# An antibody Fv against an enterococcal RadC-like JAB domain-containing protein

Target sequence: MKSADMLTALSTNASDNDPEGIFYMHNSQLLAFTGIRIDSTNNLVLYRENKKPNLTMKEFLTTLMKNKKLALMYLSGAESQNIYGFRMENRKIII

Starting Fv: VH: EVQLVESGGGLVQPGGSLRLSCATSGFNFSDYTMSWVRQPPGKALEWLGFIRNEAKGDTTEYSASVKGRFSISRDNSQSILYLQMNTLRAEDSATYYCARGTRFRYTMDYWGQGTSVTVSS VL: DIVMTQSPSSLAVSAGEKVTMSCKSSQSLLHEEYGIILLAWYQQKPGQSPKLLIYWAVMPYSGVPDRFTGSGSGTDFTLTINGVQAEDLAVYYCKQNLRGTTFGGGTKLELK

This is the structural model for those sequences.
Amino acid sequence: MKSADMLTALSTNASDNDPEGIFYMHNSQLLAFTGIRIDSTNNLVLYRENKKPNLTMKEFLTTLMKNKKLALMYLSGAESQNIYGFRMENRKIII
Amino acid sequence: EVQLVESGGGLVQPGGSLRLSCATSGFNFSDYTMSWVRQPPGKALEWLGFIRNEAKGDTTEYSASVKGRFSISRDNSQSILYLQMNTLRAEDSATYYCARGTRFRYTMDYWGQGTSVTVSS
Amino acid sequence: DIVMTQSPSSLAVSAGEKVTMSCKSSQSLLHEEYGIILLAWYQQKPGQSPKLLIYWAVMPYSGVPDRFTGSGSGTDFTLTINGVQAEDLAVYYCKQNLRGTTFGGGTKLELK
Repeated sequence: MKSADMLTALSTNASDNDPEGIFYMHNSQLLAFTGIRIDSTNNLVLYRENKKPNLTMKEFLTTLMKNKKLALMYLSGAESQNIYGFRMENRKIII
Repeated sequence: EVQLVESGGGLVQPGGSLRLSCATSGFNFSDYTMSWVRQPPGKALEWLGFIRNEAKGDTTEYSASVKGRFSISRDNSQSILYLQMNTLRAEDSATYYCARGTRFRYTMDYWGQGTSVTVSS
Repeated sequence: DIVMTQSPSSLAVSAGEKVTMSCKSSQSLLHEEYGIILLAWYQQKPGQSPKLLIYWAVMPYSGVPDRFTGSGSGTDFTLTINGVQAEDLAVYYCKQNLRGTTFGGGTKLELK
């Protein structure tokens, strides 16, 4: 999905609890992303590095807003994965 | 399809009272903050107040222009928003809209068609 | 209280022209926790209710044509229509929602 589509979905989805972070499932564990960058194929990519602080909602939203036309993906292992949607659970965005 | 339909507008004398309704459908009403906005004929939009969603206890905030005279309530089981207007004045004559709030500080994405209120002797 | 000032109050342009209109707030609309700017633009066509065009100063709402662009930061904001069309005849309102909610006075767009 494009970064603009993620922003639209986040802003128009009705949950009254504003999100506190963005997460993914890995080996049955819910893990926070710690960063976001533009990759060599000109996509925005969410990633996790051990012992790094969680990516803030401020950094996440401002990066998406600056790069609205770029596709948003995430790293799982060595491979970029597509993002098809998200769910909200306990103020967590879970992809 | 998201729908908001205001009703209850009409002619009322100064000092009178009127209750407006906003019937909603196509979304989970109890999850949304809802706003009332009015527009006097030929004039700018004026926000009146909002009522927070059920999870935040249906708490309200009002503009200074109507605080103490107007009251916003909601029936989450029937998906209806209300505006109680008391001590009406000629300057309250306007089209009244209800609107649905979005995440991140309640930008208004869906609006009703409006209902007209005229305060005149 | 945050005061919202729009200019001009009205303007007339020919179809296909580029239009800009200004909105100024009495204080910054930046929400520090999320880094978003709590400024929206609404279009109200004659006899219709308002429709959301732009949120967070720069984000087009779903279904809004590409000719509509929001820009600005801090206290100074601009709505741009690149290639005005006949259906764009409307009054345009900016609105802040950082502290309560306040609409600007509107800019009426007319076609020559």

The target was a RadC-like JAB domain-containing protein from Enterococcus, possibly just one domain of it. The site included a helical stretch from Ala4 to Asn13, an acidic loop from Ala14 to Pro19, and a second helical surface from Met57 to Met65, followed by Lys68. VH mainly faced the loop and VL the helices.

Every structure and binding outcome here was computed, and nothing was measured. Numbering runs sequentially along each chain. Binder residues are marked VH or VL, and unmarked residues are the target's. Each mutant was built on, and compared with, the best design so far, called the incumbent.

## CDR-L1 and the helical surface

Carrying VL I36M, the binder was predicted to attach less firmly. VL Ile36 had rested against Leu61, whereas methionine reached to Met65 instead. The longer, more flexible side chain apparently gave up a useful hydrophobic contact.

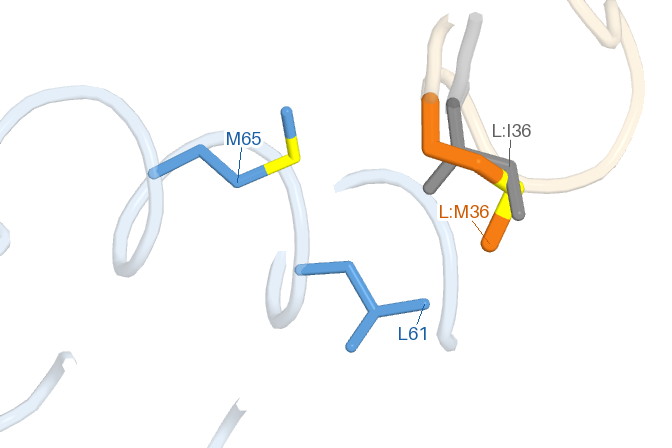
VL I36M with target Leu61 and Met65, showing the old side chain in gray, the new in orange and target residues in blue. In every panel, a dashed line is a polar contact in that particular model; some don't hold up in repeat predictions, and the text doesn't count them.

Once VH Y32Q, VL G35P and VL P60I were in the sequence, predicted affinity was far lower. VH Tyr32 had lain against Ala14, VL Gly35 had grazed Lys58 and Thr62, and VL Pro60 had brushed Thr8. The mutant could not be placed reliably on the target. Adding one proline and removing another may have reshaped the VL loops, but no swap was isolated.

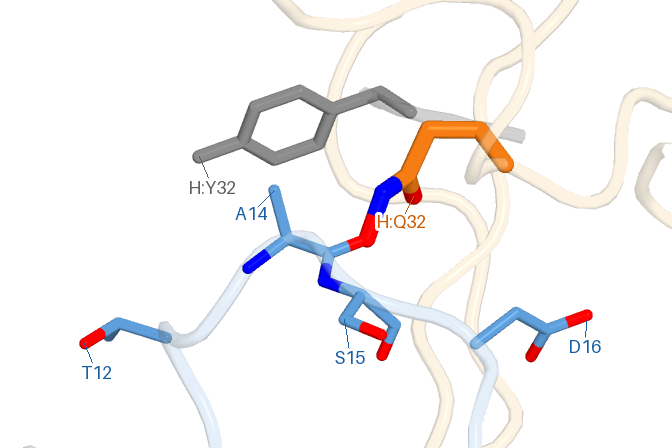
VH Y32Q with target Thr12, Ala14, Ser15 and Asp16.

Together, VH T102L, VL I36L and VL T101I increased predicted affinity, and this mutant became the incumbent. VL Leu36 preserved the Leu61 contact. VH Leu102 skimmed Thr12 as well as Ser11, while VL position 101 stayed clear of the target. Elsewhere, VH Lys56 gained a salt bridge to Asp18 and VH Phe104 a backbone hydrogen bond to Ser11, although VH Tyr32 left Ala14. The gain may have come from this resettling, and no single swap could be credited.

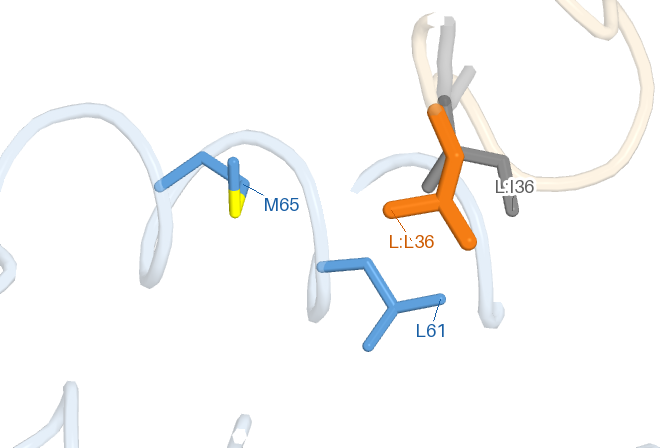
VL I36L with target Leu61 and Met65.

## CDR-H3, the acidic loop and the flanking contacts

According to the prediction, the mutant with VH R103K, F104M and R105T bound far worse than the incumbent. VH Lys103 met Asp16 instead of Thr12 and Ser15. VH Met104 held Leu10 and Pro19 but lost Ser11 and Leu61, and VH Thr105 touched Ser11 in place of a salt bridge to Asp18. Weaker hydrophobic and charged contacts may both have contributed.

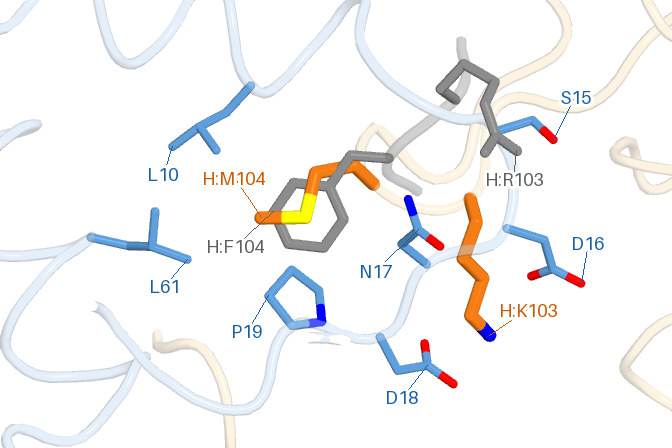
VH F104M and R103K with target Leu10, Ser15 to Pro19, and Leu61.

Carrying VH D31N, VH R105G and VL M59L, the binder was expected to attach about as firmly, so the incumbent stayed. VH Asn31 removed a negative charge near Asp16 and settled against Ala14 and Ser15. VL Leu59 kept Leu7 and exchanged Met65 for Ala4 and Lys68. VH Gly105 forfeited the Asp18 salt bridge, which was therefore either dispensable or compensated for.

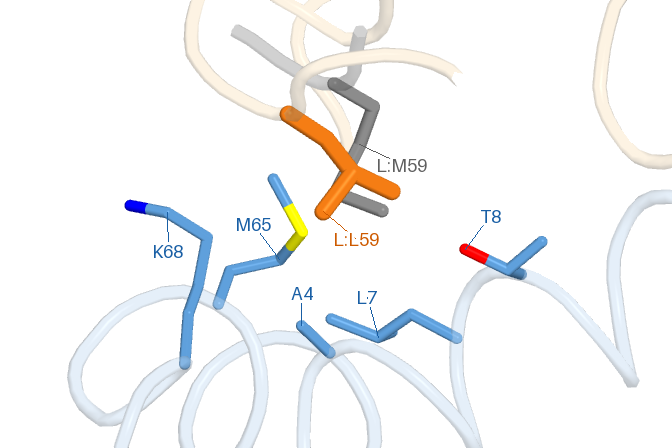
VL M59L with target Ala4, Leu7, Thr8, Met65 and Lys68.

With VH N53D and VL L36Q in the sequence, computed affinity was far lower. VH Asp53 hydrogen-bonded to Asn17, where asparagine had only brushed Ser15, but it brought negative charge to an acidic loop. VL Gln36 still met Leu61, now setting a polar amide against a hydrophobic residue. VH Lys56 also lost its Asp18 salt bridge. Either mismatch could have been costly.

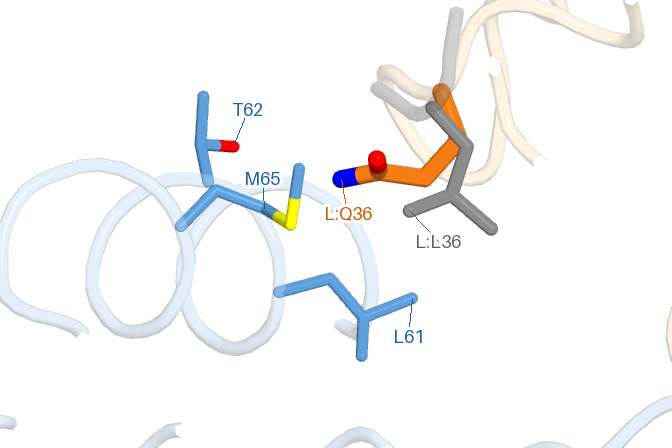
VL L36Q with target Leu61, Thr62 and Met65.

The VH R105G and VL G35R swaps sharply decreased predicted affinity, leaving no dependable model of the complex. VH R105G again removed the Asp18 salt bridge, but it had been tolerated in other company. Suspicion therefore fell on VL Arg35, which put bulk and positive charge where glycine had sat near Lys58 and Thr62.

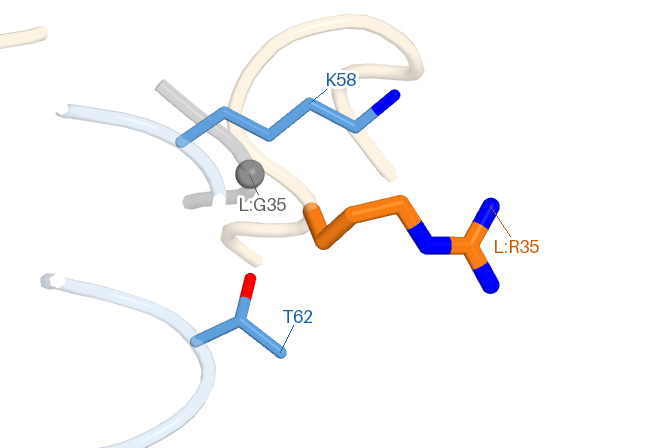
VL G35R with target Lys58 and Thr62.

In the prediction, the VH R103I and VL V58Y mutant bound worse than the incumbent. VH Ile103 leaned on Ser11 instead of Thr12 and Ser15, and neighboring VH Phe104 lost its hold on Ser11. VL Tyr58 made fuller contact with Met65 than valine had. A short hydrophobic side chain may have been a poor substitute for arginine beside this polar loop.

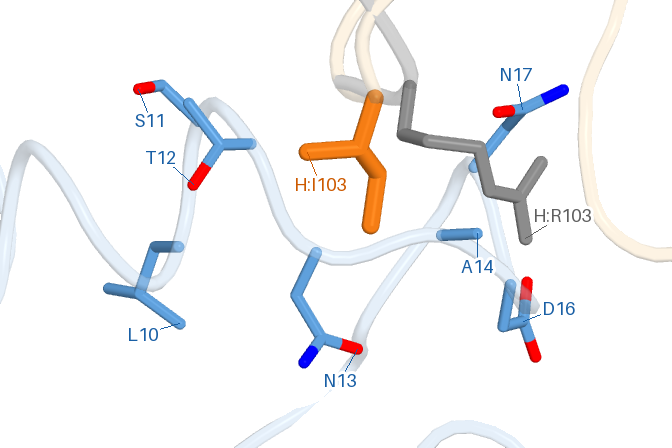
VH R103I with target Leu10 to Ala14, Asp16 and Asn17.

Carrying VH R103H and VL E33D, the binder attached less firmly in the model. VH His103 hydrogen-bonded to Asn17 and to the backbone of Ser11 and Ala14, while VH Phe104 again let go of Ser11. VL Asp33 stayed at the fringe of Met57 and Lys58, as glutamate had. The contacts did not clearly explain the decline.

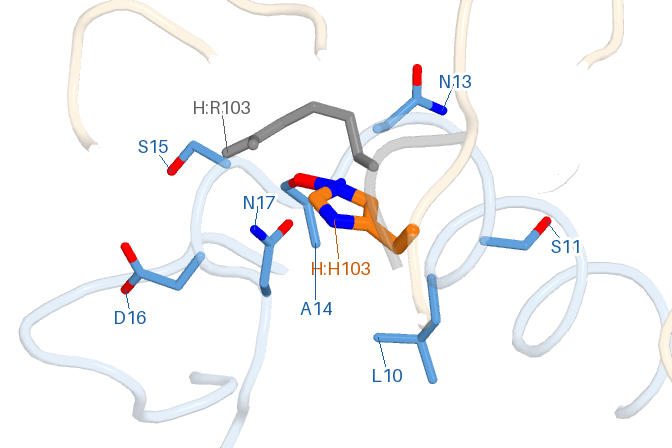
VH R103H with target Leu10, Ser11 and Asn13 to Asn17.

Once VH Y32F, A55Y and F104M were present, predicted affinity was lower. VH position 32 made no lasting contact with either ring, and VH Tyr55 drew closer to Asn17. The clearest loss was at VH Met104, which only skimmed Leu10, Ser11, Pro19 and Leu61, all of which phenylalanine had pressed against.

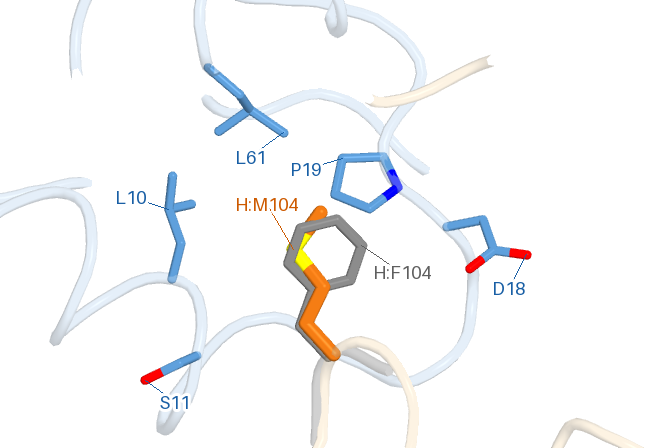
VH F104M, from the triple mutant, with target Leu10, Ser11, Asp18, Pro19 and Leu61.

On its own, VH F104M decreased predicted affinity. Methionine retained only Pro19, losing Leu10, Leu61 and Ser11, including the backbone hydrogen bond. This isolated swap suggested that hydrophobicity was not enough, and that a broad, rigid ring was better at spanning the patch.

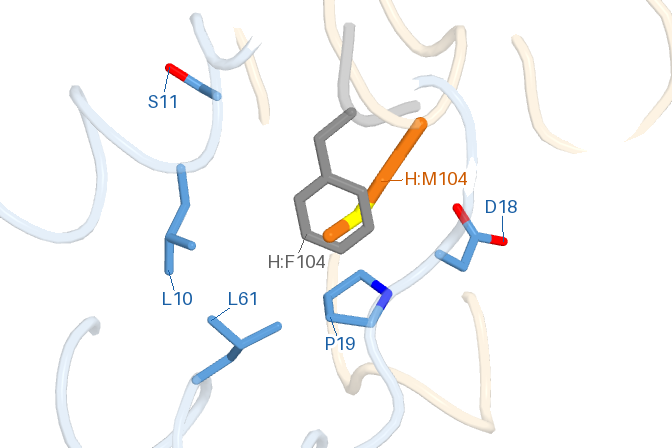
VH F104M alone with target Leu10, Ser11, Asp18, Pro19 and Leu61.

The mutant with VH R103T and VL W56Y was predicted to bind worse than the incumbent. VH Thr103 traded the Thr12 and Ser15 contacts for hydrogen bonds to the backbone of Asn13 and Ala14. VL Tyr56 gained Met65 and a hydrogen bond to Ser11 but lost Leu7. VL Tyr55 lost its own Ser11 bond, and VH Arg105 its salt bridge, so the new bonds seemed largely to displace old ones.

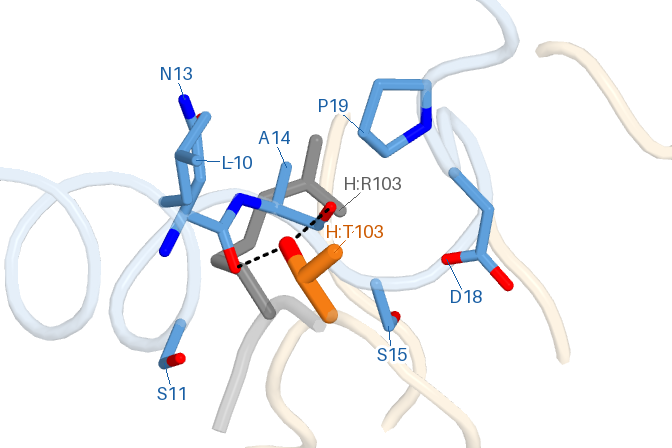
VH R103T with target Leu10, Ser11, Asn13 to Ser15, Asp18 and Pro19.

Carrying only VH L102I, the binder was expected to attach less firmly. Isoleucine still grazed Ser11 but no longer Thr12. The Asp18 salt bridge of VH Lys56 gave way to one from VH Arg103, and VH Phe104 lost its backbone bond to Ser11. Branching next to the backbone may have shifted CDR-H3, letting a peripheral residue affect its neighbors.

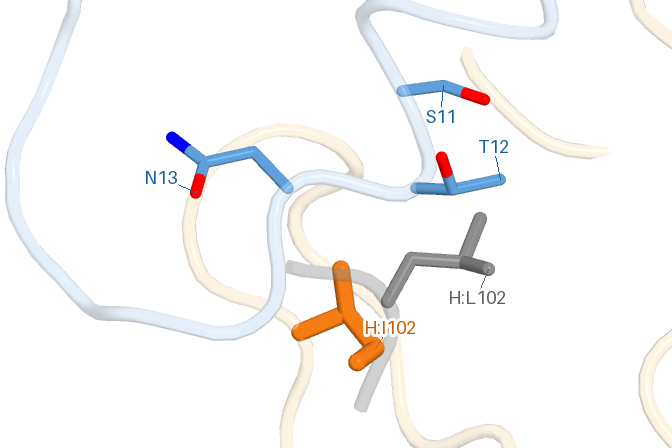
VH L102I with target Ser11, Thr12 and Asn13.

## The VL hydrophobic contacts, CDR-H2 and CDR-H3

With VL L36W and M59H in place, predicted affinity was far lower, and no trustworthy bound arrangement emerged. VL Leu36 had covered Leu61, and VL Met59 had lain against Leu7 and Met65. Tryptophan may have been too large for the first spot, or histidine too polar for the second.

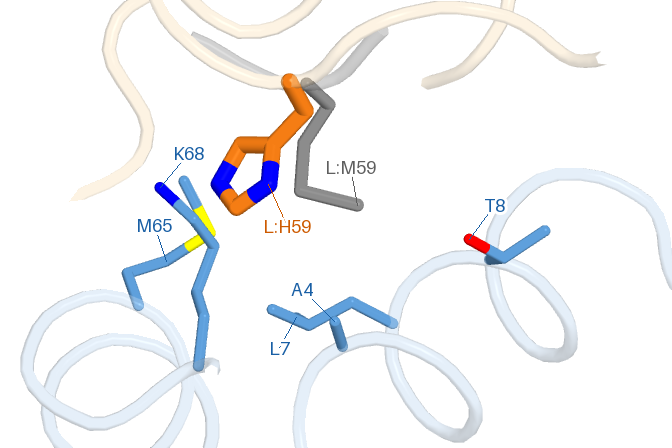
VL M59H, laid onto the earlier design's pose, with target Ala4, Leu7, Thr8, Met65 and Lys68.

The VH N53S swap left predicted affinity about the same, and the incumbent stayed. Serine hydrogen-bonded to Asp16, where asparagine had merely brushed Ser15, and VH Lys56 also engaged Asp16. A small neutral donor suited the acidic loop chemically, but the added contacts brought no clear gain here.

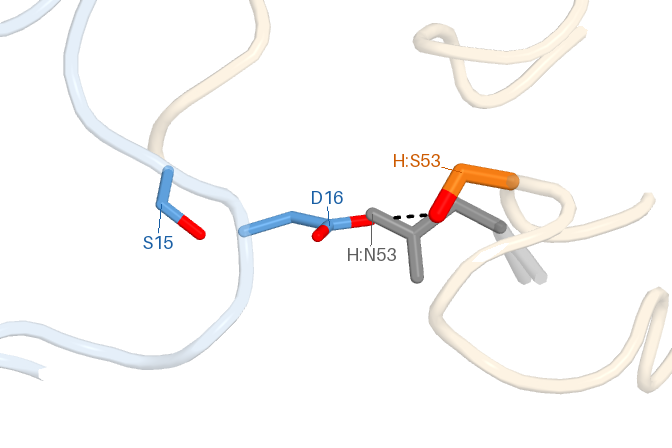
VH N53S with target Ser15 and Asp16.

According to the prediction, the VH D31Q, F104I and R105S mutant bound far worse than the incumbent. VH Gln31 removed the like charge near Asp16 but only skimmed Ala14. VH Ser105 touched Ser11 instead of pairing with Asp18. VH Ile104 kept just Pro19, echoing the methionine result and pointing again to the missing ring.

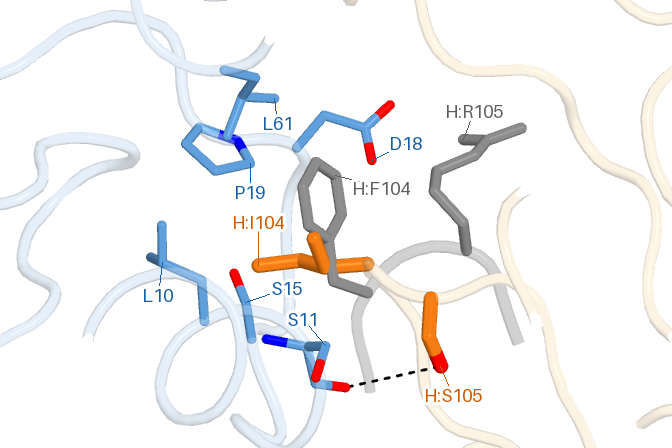
VH F104I and R105S with target Leu10, Ser11, Ser15, Asp18, Pro19 and Leu61.

Carrying VL V58S and M59L, the binder was predicted to attach more firmly, and it became the incumbent. VL Ser58 hydrogen-bonded to Lys68, which valine had only grazed. VL Leu59 kept Leu7 and Met65 and added Ala4 and Lys68. VH Tyr32 engaged Thr12 and Ala14, although VH Phe104 lost Leu10 and its Ser11 backbone bond. A polar partner for lysine beside a broader hydrophobic contact plausibly helped, but neither swap was tested alone.

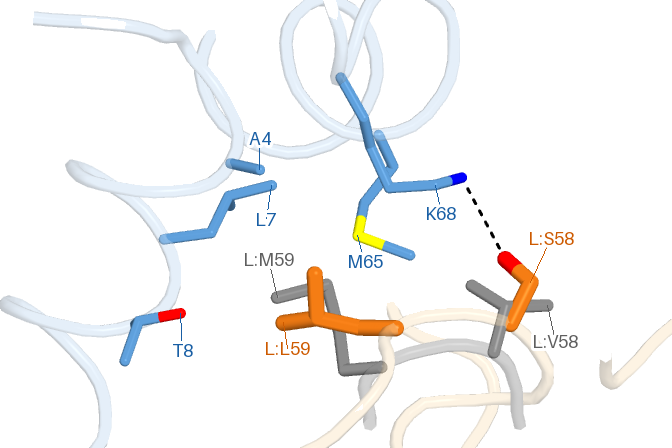
VL M59L and V58S with target Ala4, Leu7, Thr8, Met65 and Lys68.

Once VH N53S was added to this new incumbent, predicted affinity was higher, and the swap was kept. Asparagine had only skirted Ala14 to Asp16, whereas serine nestled against Asp16 with side-chain and backbone hydrogen bonds. VH Asp31 and VH Tyr32 gained bonds to the backbone of Ser15 and Asn13, respectively, while VH Lys56 lost its Asp18 salt bridge. Since the same swap had been neutral earlier, its benefit apparently depended on the VL changes.

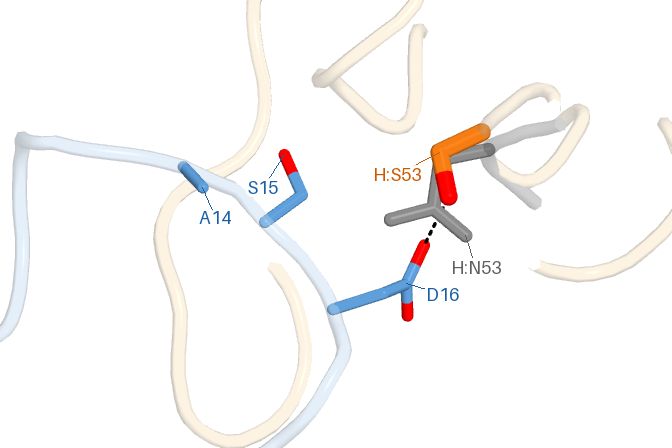
VH N53S with target Ala14, Ser15 and Asp16.

## The whole interface

That last mutant was the best overall, with a confidently modelled interface and far better predicted binding than the start. It carried VH N53S and T102L, and VL I36L, V58S, M59L and T101I.

Final Fv: VH: EVQLVESGGGLVQPGGSLRLSCATSGFNFSDYTMSWVRQPPGKALEWLGFIRSEAKGDTTEYSASVKGRFSISRDNSQSILYLQMNTLRAEDSATYYCARGLRFRYTMDYWGQGTSVTVSS VL: DIVMTQSPSSLAVSAGEKVTMSCKSSQSLLHEEYGLILLAWYQQKPGQSPKLLIYWASLPYSGVPDRFTGSGSGTDFTLTINGVQAEDLAVYYCKQNLRGITFGGGTKLELK

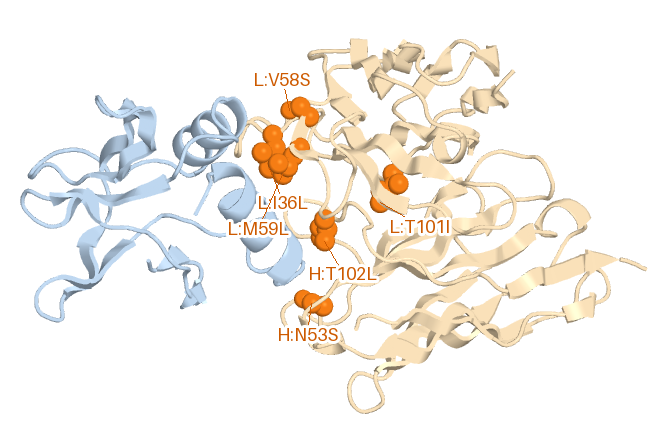
The final complex, with the target in pale blue, the binder in pale orange and side chains that differ from the start as orange spheres.

At the acidic loop, the predictions favored hydrogen-bond donors. VH Arg103 bonded to the target backbone at points from Leu10 to Asn17, and every mutant replacing it fared worse, though always alongside other swaps. Small, neutral VH Ser53 joined VH Thr33 and VH Tyr106 around Asp16, while VH Tyr32 held Thr12 to Ala14. The CDR-H3 core did best with an aromatic ring at VH 104, over Pro19 and Leu61, and with leucine rather than isoleucine at VH 102.

On the helices, the predictions favored medium-sized aliphatic side chains: leucine at VL 36 against Leu61, and at VL 59 against Ala4, Leu7 and Met65. VL Tyr34, Tyr55 and Trp56 supplied aromatic surface, while VL Glu32 and VL Ser58 gave Lys58 and Lys68 polar partners.

The clearest swaps to avoid were methionine at VH 104 or VL 36 and isoleucine at VH 102. Combined mutants also argued, less directly, against an acid at VH 53, polar or bulky residues at VL 36, histidine at VL 59, and replacing VL Gly35.